User: What is the target, and where does the binder sit on it?

Advisor: The target is 6-carboxy-5,6,7,8-tetrahydropterin synthase. The binder, a nanobody, is modelled against a patch of helices and neighbouring loops. All structures and binding effects here are computed, and only experiments could confirm them.

User: Here is the target sequence: MIYITRKASFNAAHKLSRPDWTEAQNTEVYGKCANPNWHGHNYQLYVTVKGEINPETGFLVDLKWLKDITNTYVVDKIDHKNLNLDVDFMKGKLASTENLAIAIWEELVNLIAESGAQLHSIKIYETENNFVEYFGQ

And the starting nanobody: QVQLQESGGGLVQPGGSLRLSCAASGSISSIYAMGWYRQVPGKERELVATISFNGNTNFADSARGRFTISRGNAKNTVYLQMNNLKPEDTAVYYCWSTGAYDPKDKTWGQGTQVTVSS

Predicted structure:
Amino acid sequence: MIYITRKASFNAAHKLSRPDWTEAQNTEVYGKCANPNWHGHNYQLYVTVKGEINPETGFLVDLKWLKDITNTYVVDKIDHKNLNLDVDFMKGKLASTENLAIAIWEELVNLIAESGAQLHSIKIYETENNFVEYFGQ
Amino acid sequence: QVQLQESGGGLVQPGGSLRLSCAASGSISSIYAMGWYRQVPGKERELVATISFNGNTNFADSARGRFTISRGNAKNTVYLQMNNLKPEDTAVYYCWSTGAYDPKDKTWGQGTQVTVSS
Repeated sequence: MIYITRKASFNAAHKLSRPDWTEAQNTEVYGKCANPNWHGHNYQLYVTVKGEINPETGFLVDLKWLKDITNTYVVDKIDHKNLNLDVDFMKGKLASTENLAIAIWEELVNLIAESGAQLHSIKIYETENNFVEYFGQ
Repeated sequence: QVQLQESGGGLVQPGGSLRLSCAASGSISSIYAMGWYRQVPGKERELVATISFNGNTNFADSARGRFTISRGNAKNTVYLQMNNLKPEDTAVYYCWSTGAYDPKDKTWGQGTQVTVSS
């Protein structure tokens, strides 16, 4: 079993807000993350795939292909955009890093399965000190 | 620009075997992966098995250990060997391929019926 990770970066704006709560309720629960004027992060994304090496070629997956699908279906949809307003696969979801990781998993899992590999994890750093990692459960 | 032709379906008793084949023609250099989906009436298509241009394979849990997938010598034909077939394997099996440039742009064969019944 071999694991391969593709790293990508993007920036996006977001806020944490439930539309059924008052501004005071959102501020009490989410603090500064509920700021109605949004705020931005430079996210780091790690897409990890797994599988067995093909003994003839020595490869698990074409790295250019993995880069291209990650950019096309994830990074290009998020980068320089607002997670609450502009990202279709985030519609109706709290714009937390946890939900972002789950949504990215859902965008990629079937494409990677069809390529002959398996999606292992989505890891996202919202800041350099904090990350979320999702394993598809 | 890619055309897919399936063969090998039919009626088989439980515990039996079938071998499906899928021949690709046309712009075959643009294919990244080939494999099979299956569809039971009233359900969505589900992935059964895939093989990439690198020879890497993936299987649905229901197929793992009973089915194998391989390519022919010229690499334009893909075979699905189905062993120990069960009534729940009854479905239309579709060969499919995905391109290197847009993996959501799929080509599908016409489908071949597999029926597992006594």

Numbering is sequential along each chain, with no antibody scheme. Would A33N, N56D and A100K together be a gain or a loss for binding?

Advisor: A predicted loss, so the starting design remains the parent, the design each variant is built from. Its Asn56, in CDR2, hydrogen-bonds to the backbone of target Glu52 and Phe59, while both alanines only graze the target. The variant cannot be placed reliably. Aspartate lacks asparagine's side-chain donor, which may matter, but no substitution is isolated.

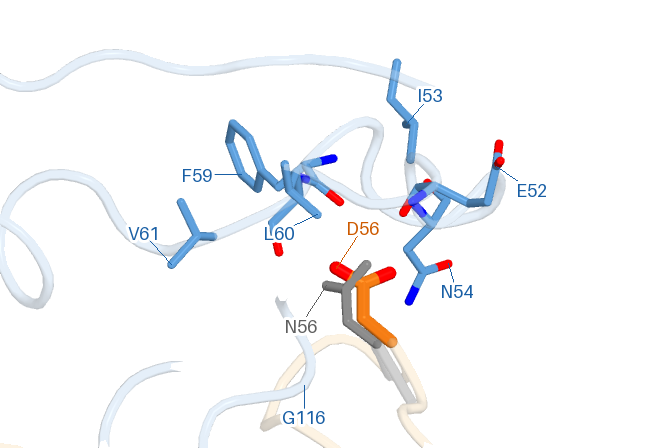
N56D, overlaid on the parent's pose near target Glu52, Phe59 and Leu60, with the old side chain gray, the new one orange and target residues blue. Only one of the repeated predictions is pictured each time, with dashes for its possible hydrogen bonds; the description keeps to bonds found in a majority of the models.

User: How does N56H with T57S look for binding?

Advisor: Poor; predicted binding deteriorates sharply, with no dependable pose. Binder Thr57 only brushes target Gly116, so suspicion falls on Asn56, whose backbone hydrogen bonds a bulkier histidine ring may be unable to reproduce.

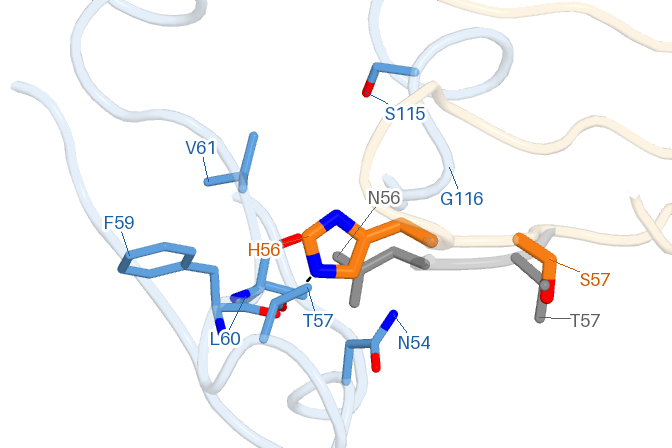
N56H and T57S near target Phe59, Leu60 and Gly116.

User: Rank Y32D, N54Y and K104V against the parent: which binds more strongly?

Advisor: The parent, by a wide predicted margin. Its CDR1 Tyr32 rests against target Asp62, Trp65 and Ser115, its Asn54 makes a backbone hydrogen bond to the target's own Asn54, and its Lys104 lies along target Tyr73 and Leu111. The variant's placement is uncertain. Putting aspartate beside Asp62 could be one cost.

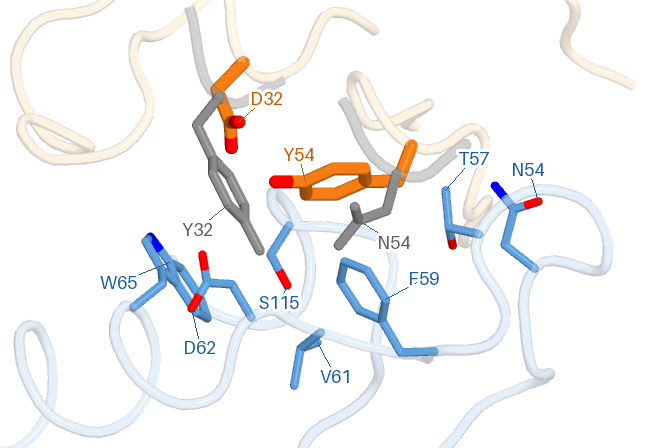
N54Y and Y32D near target Phe59, Asp62 and Trp65.

User: If the binder carried Y32L, A33G and F53R, would binding get stronger?

Advisor: No, it is predicted to weaken, and the binder adopts another pose. Leu32 now meets target Asn54. Arg53 only skims target Glu52 and Pro55, whereas Phe53 sits against Asp62, and Gly33 contributes little. The two aromatic rings may help hold the original orientation.

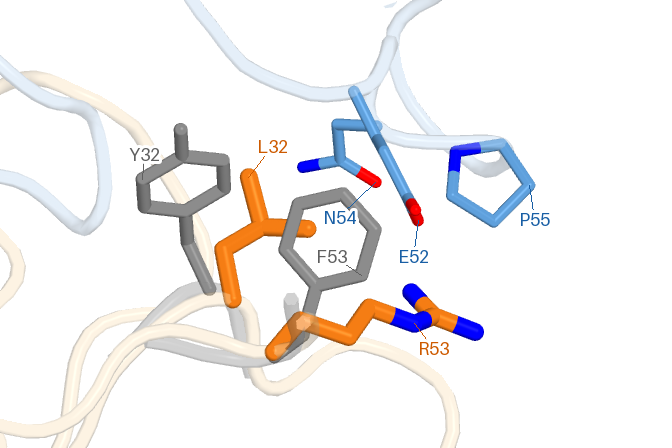
Y32L and F53R near target Glu52, Asn54 and Pro55, with the parent overlaid on the new pose.

User: Pick the word for the variant with N58G, A100R and K106R: stronger or weaker?

Advisor: Stronger, in the prediction, and it becomes the parent. Gly58 gives up asparagine's hydrogen bond to the backbone of target Ala113. Arg100 only grazes target Trp65, and Arg106 keeps lysine's salt bridge to target Glu114. CDR3 also resettles: binder Asp102 and Lys104 let go of target Tyr73, while binder Pro103 trades packing against that residue for a backbone hydrogen bond and gains contact with target Asp68 and Thr72. That may be the benefit, though no single substitution can take the credit.

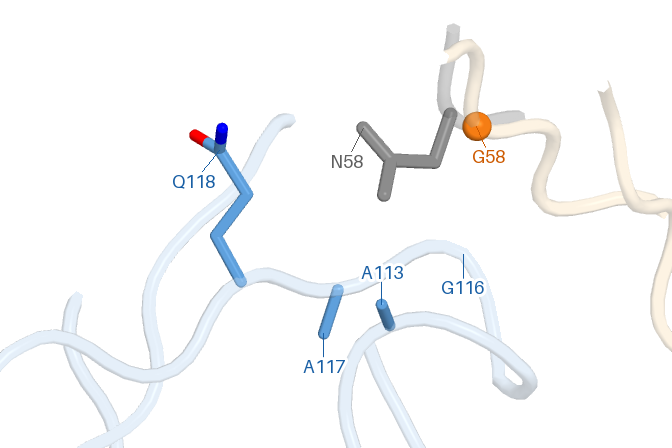
N58G near target Ala113 and Gly116.

User: Classify the effect of Y32L with F53W on binding: increased, decreased or unchanged?

Advisor: Greatly decreased, by prediction, with no convincing placement. In this parent, Tyr32 also hydrogen-bonds to the backbone of target Asp62, which Phe53 touches only lightly. Leucine offers neither ring nor hydroxyl, though the larger tryptophan could also be responsible.

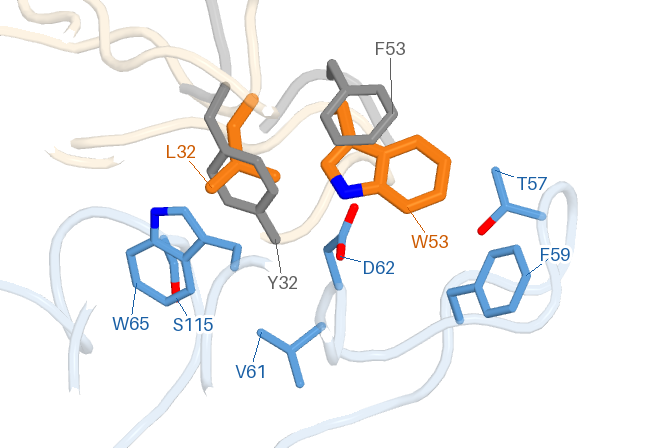
Y32L and F53W near target Asp62, Trp65 and Ser115.

User: Would W96K with T98Y be a gain or a loss?

Advisor: A large predicted loss. In CDR3, Trp96 lies against target Glu114 and Thr98 just reaches it. Lysine might seem a natural partner for glutamate, but the variant finds no trustworthy pose. Losing the ring at 96 or crowding position 98 could explain it.

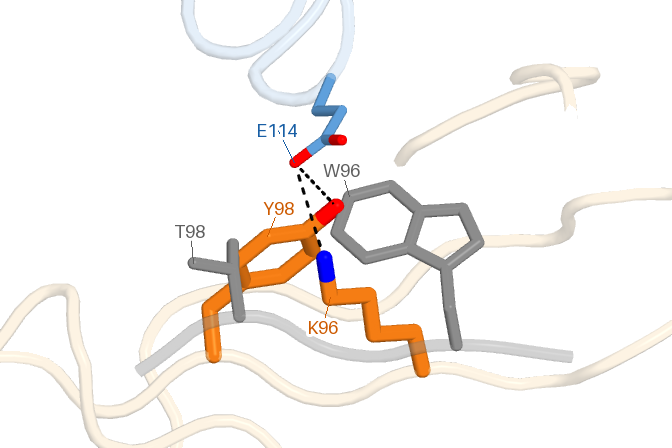
T98Y and W96K near target Glu114.

User: How does Y32W with P103W look?

Advisor: Very poor; modelled binding drops steeply and the pose becomes uncertain. Tryptophan lacks the hydroxyl of Tyr32. Pro103 fits against target Asp68, Ile69 and Thr72, where a large side chain may clash and the loop would lose proline's rigidity.

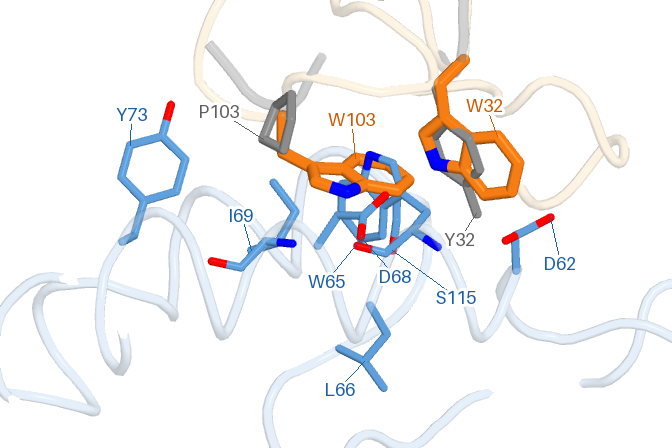
P103W and Y32W, overlaid on the parent's pose near target Asp62, Trp65, Ile69 and Tyr73.

User: Which binds more strongly, the parent or a variant with S52I and R106G?

Advisor: The parent is predicted to be far stronger, and the variant has no settled position. Glycine cannot replace the Arg106 salt bridge to target Glu114. Binder Ser52 only brushes target Ser115, but there may be no room there for a branched isoleucine.

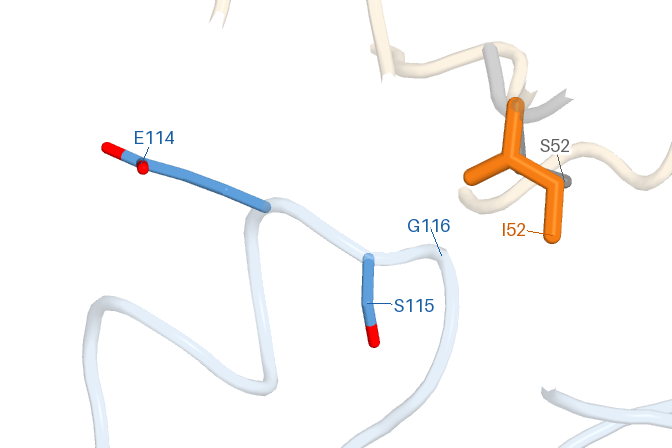
S52I near target Glu114, Ser115 and Gly116.

User: With R100G and P103K, would binding get stronger?

Advisor: No, it is expected to weaken greatly, and the placement is unreliable. Arg100 has little contact to lose, whereas Pro103 sits snugly against the target helix. Replacing both with flexible residues may loosen CDR3.

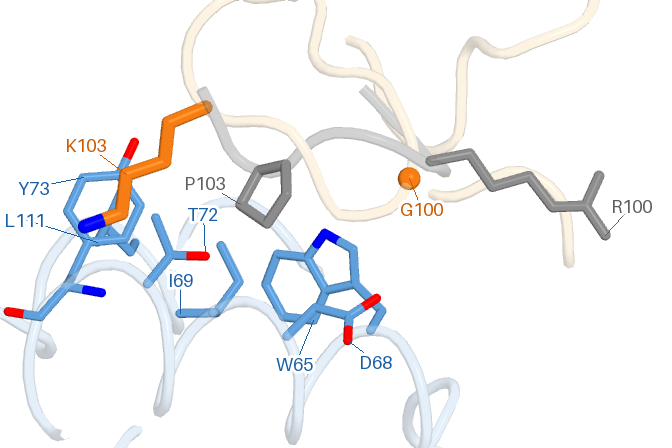
P103K and R100G, overlaid on the parent's pose near target Trp65, Asp68, Ile69 and Tyr73.

User: Is the variant with N54L and W96Y stronger or weaker?

Advisor: Much stronger, as modelled, and it is the new parent. Leu54 loses the backbone hydrogen bond to target Asn54, but keeps the one to target Thr57 and extends its packing from Phe59 to Val61 and Asp62. Tyr96 lies against target Glu114 as tryptophan does, and the binder's framework Leu47 now joins it. Leucine plausibly suits the nonpolar Phe59 and Val61, although both substitutions may contribute.

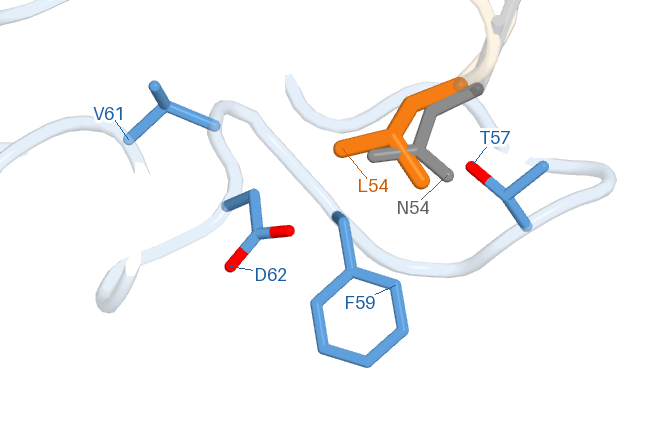
N54L near target Thr57, Phe59, Val61 and Asp62.

User: Do G58K and Y101R leave binding increased, decreased or unchanged?

Advisor: Sharply decreased, in the prediction. Lys58 gains contact with target Ala113 and Gly116, but Arg101, replacing a tyrosine that grazes target Asp68, lands near the positive target Lys64. Binder Leu47 loses Glu114, and Pro103 loses Asp68 and Thr72. Charge repulsion, added bulk at 58 or both may unseat the binder.

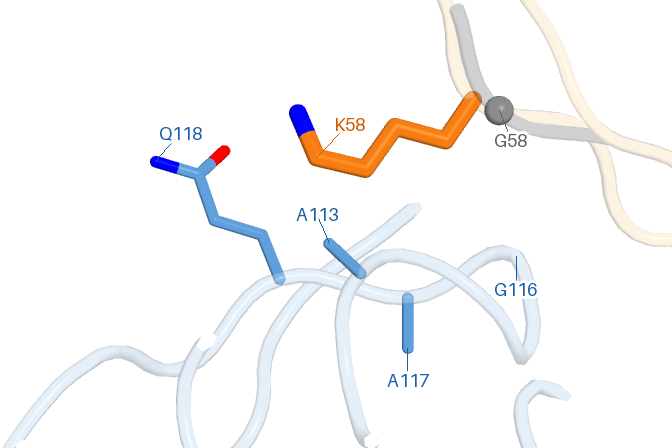
G58K near target Ala113 and Gly116.

User: Would F53R, N56Q and T57N be a gain or a loss?

Advisor: A predicted loss. Arg53 gives up phenylalanine's contact with target Asp62 and finds no lasting partner. Gln56 keeps the backbone hydrogen bonds to target Glu52 and Phe59 but drops the one to Leu60, while Asn57 stays peripheral. New contacts, including Gln56 with target Gly116 and binder Thr98 with Glu114, apparently do not compensate.

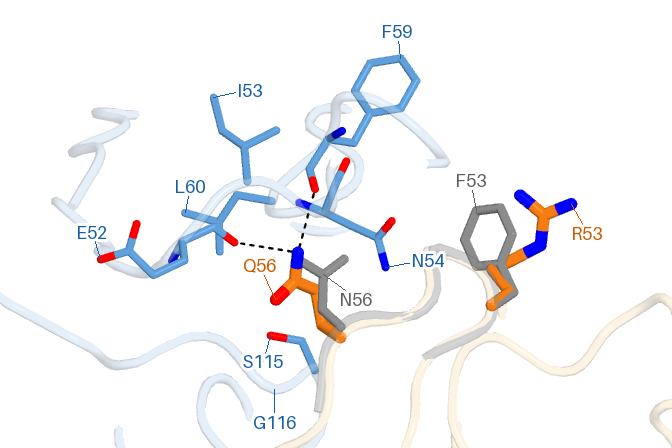
N56Q and F53R near target Glu52, Phe59, Leu60 and Gly116.

User: How does T98R with R106N look?

Advisor: Unremarkable, with predicted binding about unchanged, so the parent stays. Arg98 reaches much further than threonine, lying against target Trp65 and Leu111, hydrogen-bonding to Tyr73 and forming a salt bridge with Glu114. Binder Gly99 adds a backbone hydrogen bond to Trp65. Asn106, however, loses arginine's bridge to Glu114, so gains and losses may cancel.

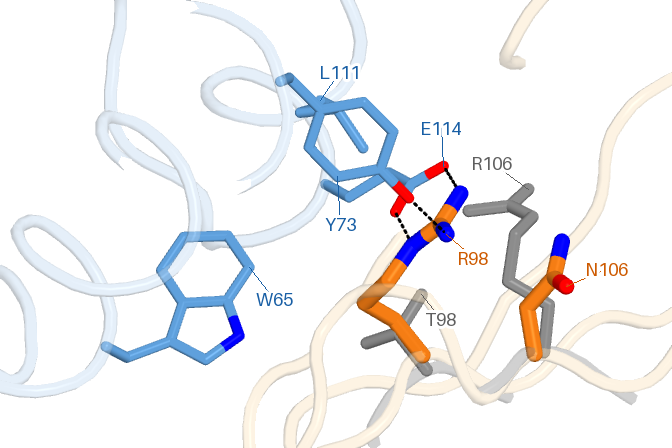
T98R and R106N near target Trp65, Tyr73, Leu111 and Glu114.

User: Rank Y96F with T98I against the parent.

Advisor: The variant appears stronger in the prediction and is carried forward. Phe96 stays against target Glu114, suggesting the hydroxyl is dispensable. Ile98 fits against both Trp65 and Glu114, where threonine hardly makes contact. The added nonpolar surface is a plausible cause, though the substitutions come as a pair.

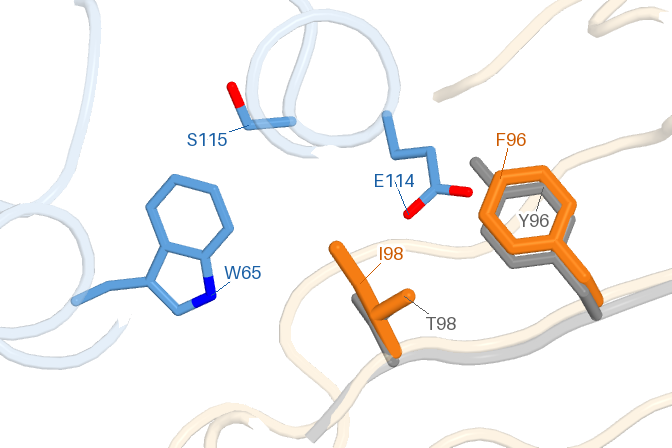
T98I and Y96F near target Trp65 and Glu114.

User: Which design is best overall?

Advisor: That one, which has a confidently modelled interface and is predicted to bind far better than the start. It carries N54L, N58G, W96F, T98I, A100R and K106R: QVQLQESGGGLVQPGGSLRLSCAASGSISSIYAMGWYRQVPGKERELVATISFLGNTGFADSARGRFTISRGNAKNTVYLQMNNLKPEDTAVYYCFSIGRYDPKDRTWGQGTQVTVSS

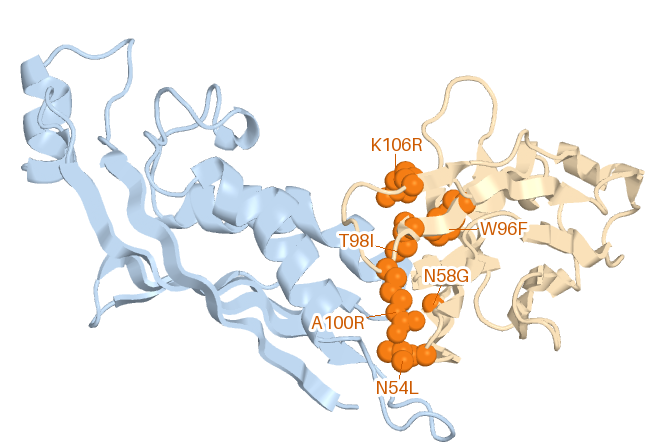
The whole final complex, with the target pale blue, the binder pale orange and side chains that differ from the start as orange spheres.

User: What does this target want from a binder?

Advisor: The predictions favor surrounding target Glu114 with hydrogen bonds from binder Tyr37 and Thr50, packing from Leu47 and an aromatic ring at 96, and a positive partner such as Arg106. Isoleucine at 98 links that region to target Trp65.

Along the target loop from Glu52 to Asp62, they favor leucine at binder position 54 for nonpolar contact, Asn56 for backbone hydrogen bonds, and the rings of Tyr32 and Phe53 against Asp62. Compact Pro103 suits the helix around target Ile69.

They disfavor replacing Tyr32, Phe53, Asn56 or Pro103, placing positive charge near target Lys64, and leaving Glu114 without a salt bridge. Tyrosine at 54 or 98 and lysine at 58 or 96 also appear only in variants predicted to be weaker. Because substitutions always come in groups, each of these preferences is an inference.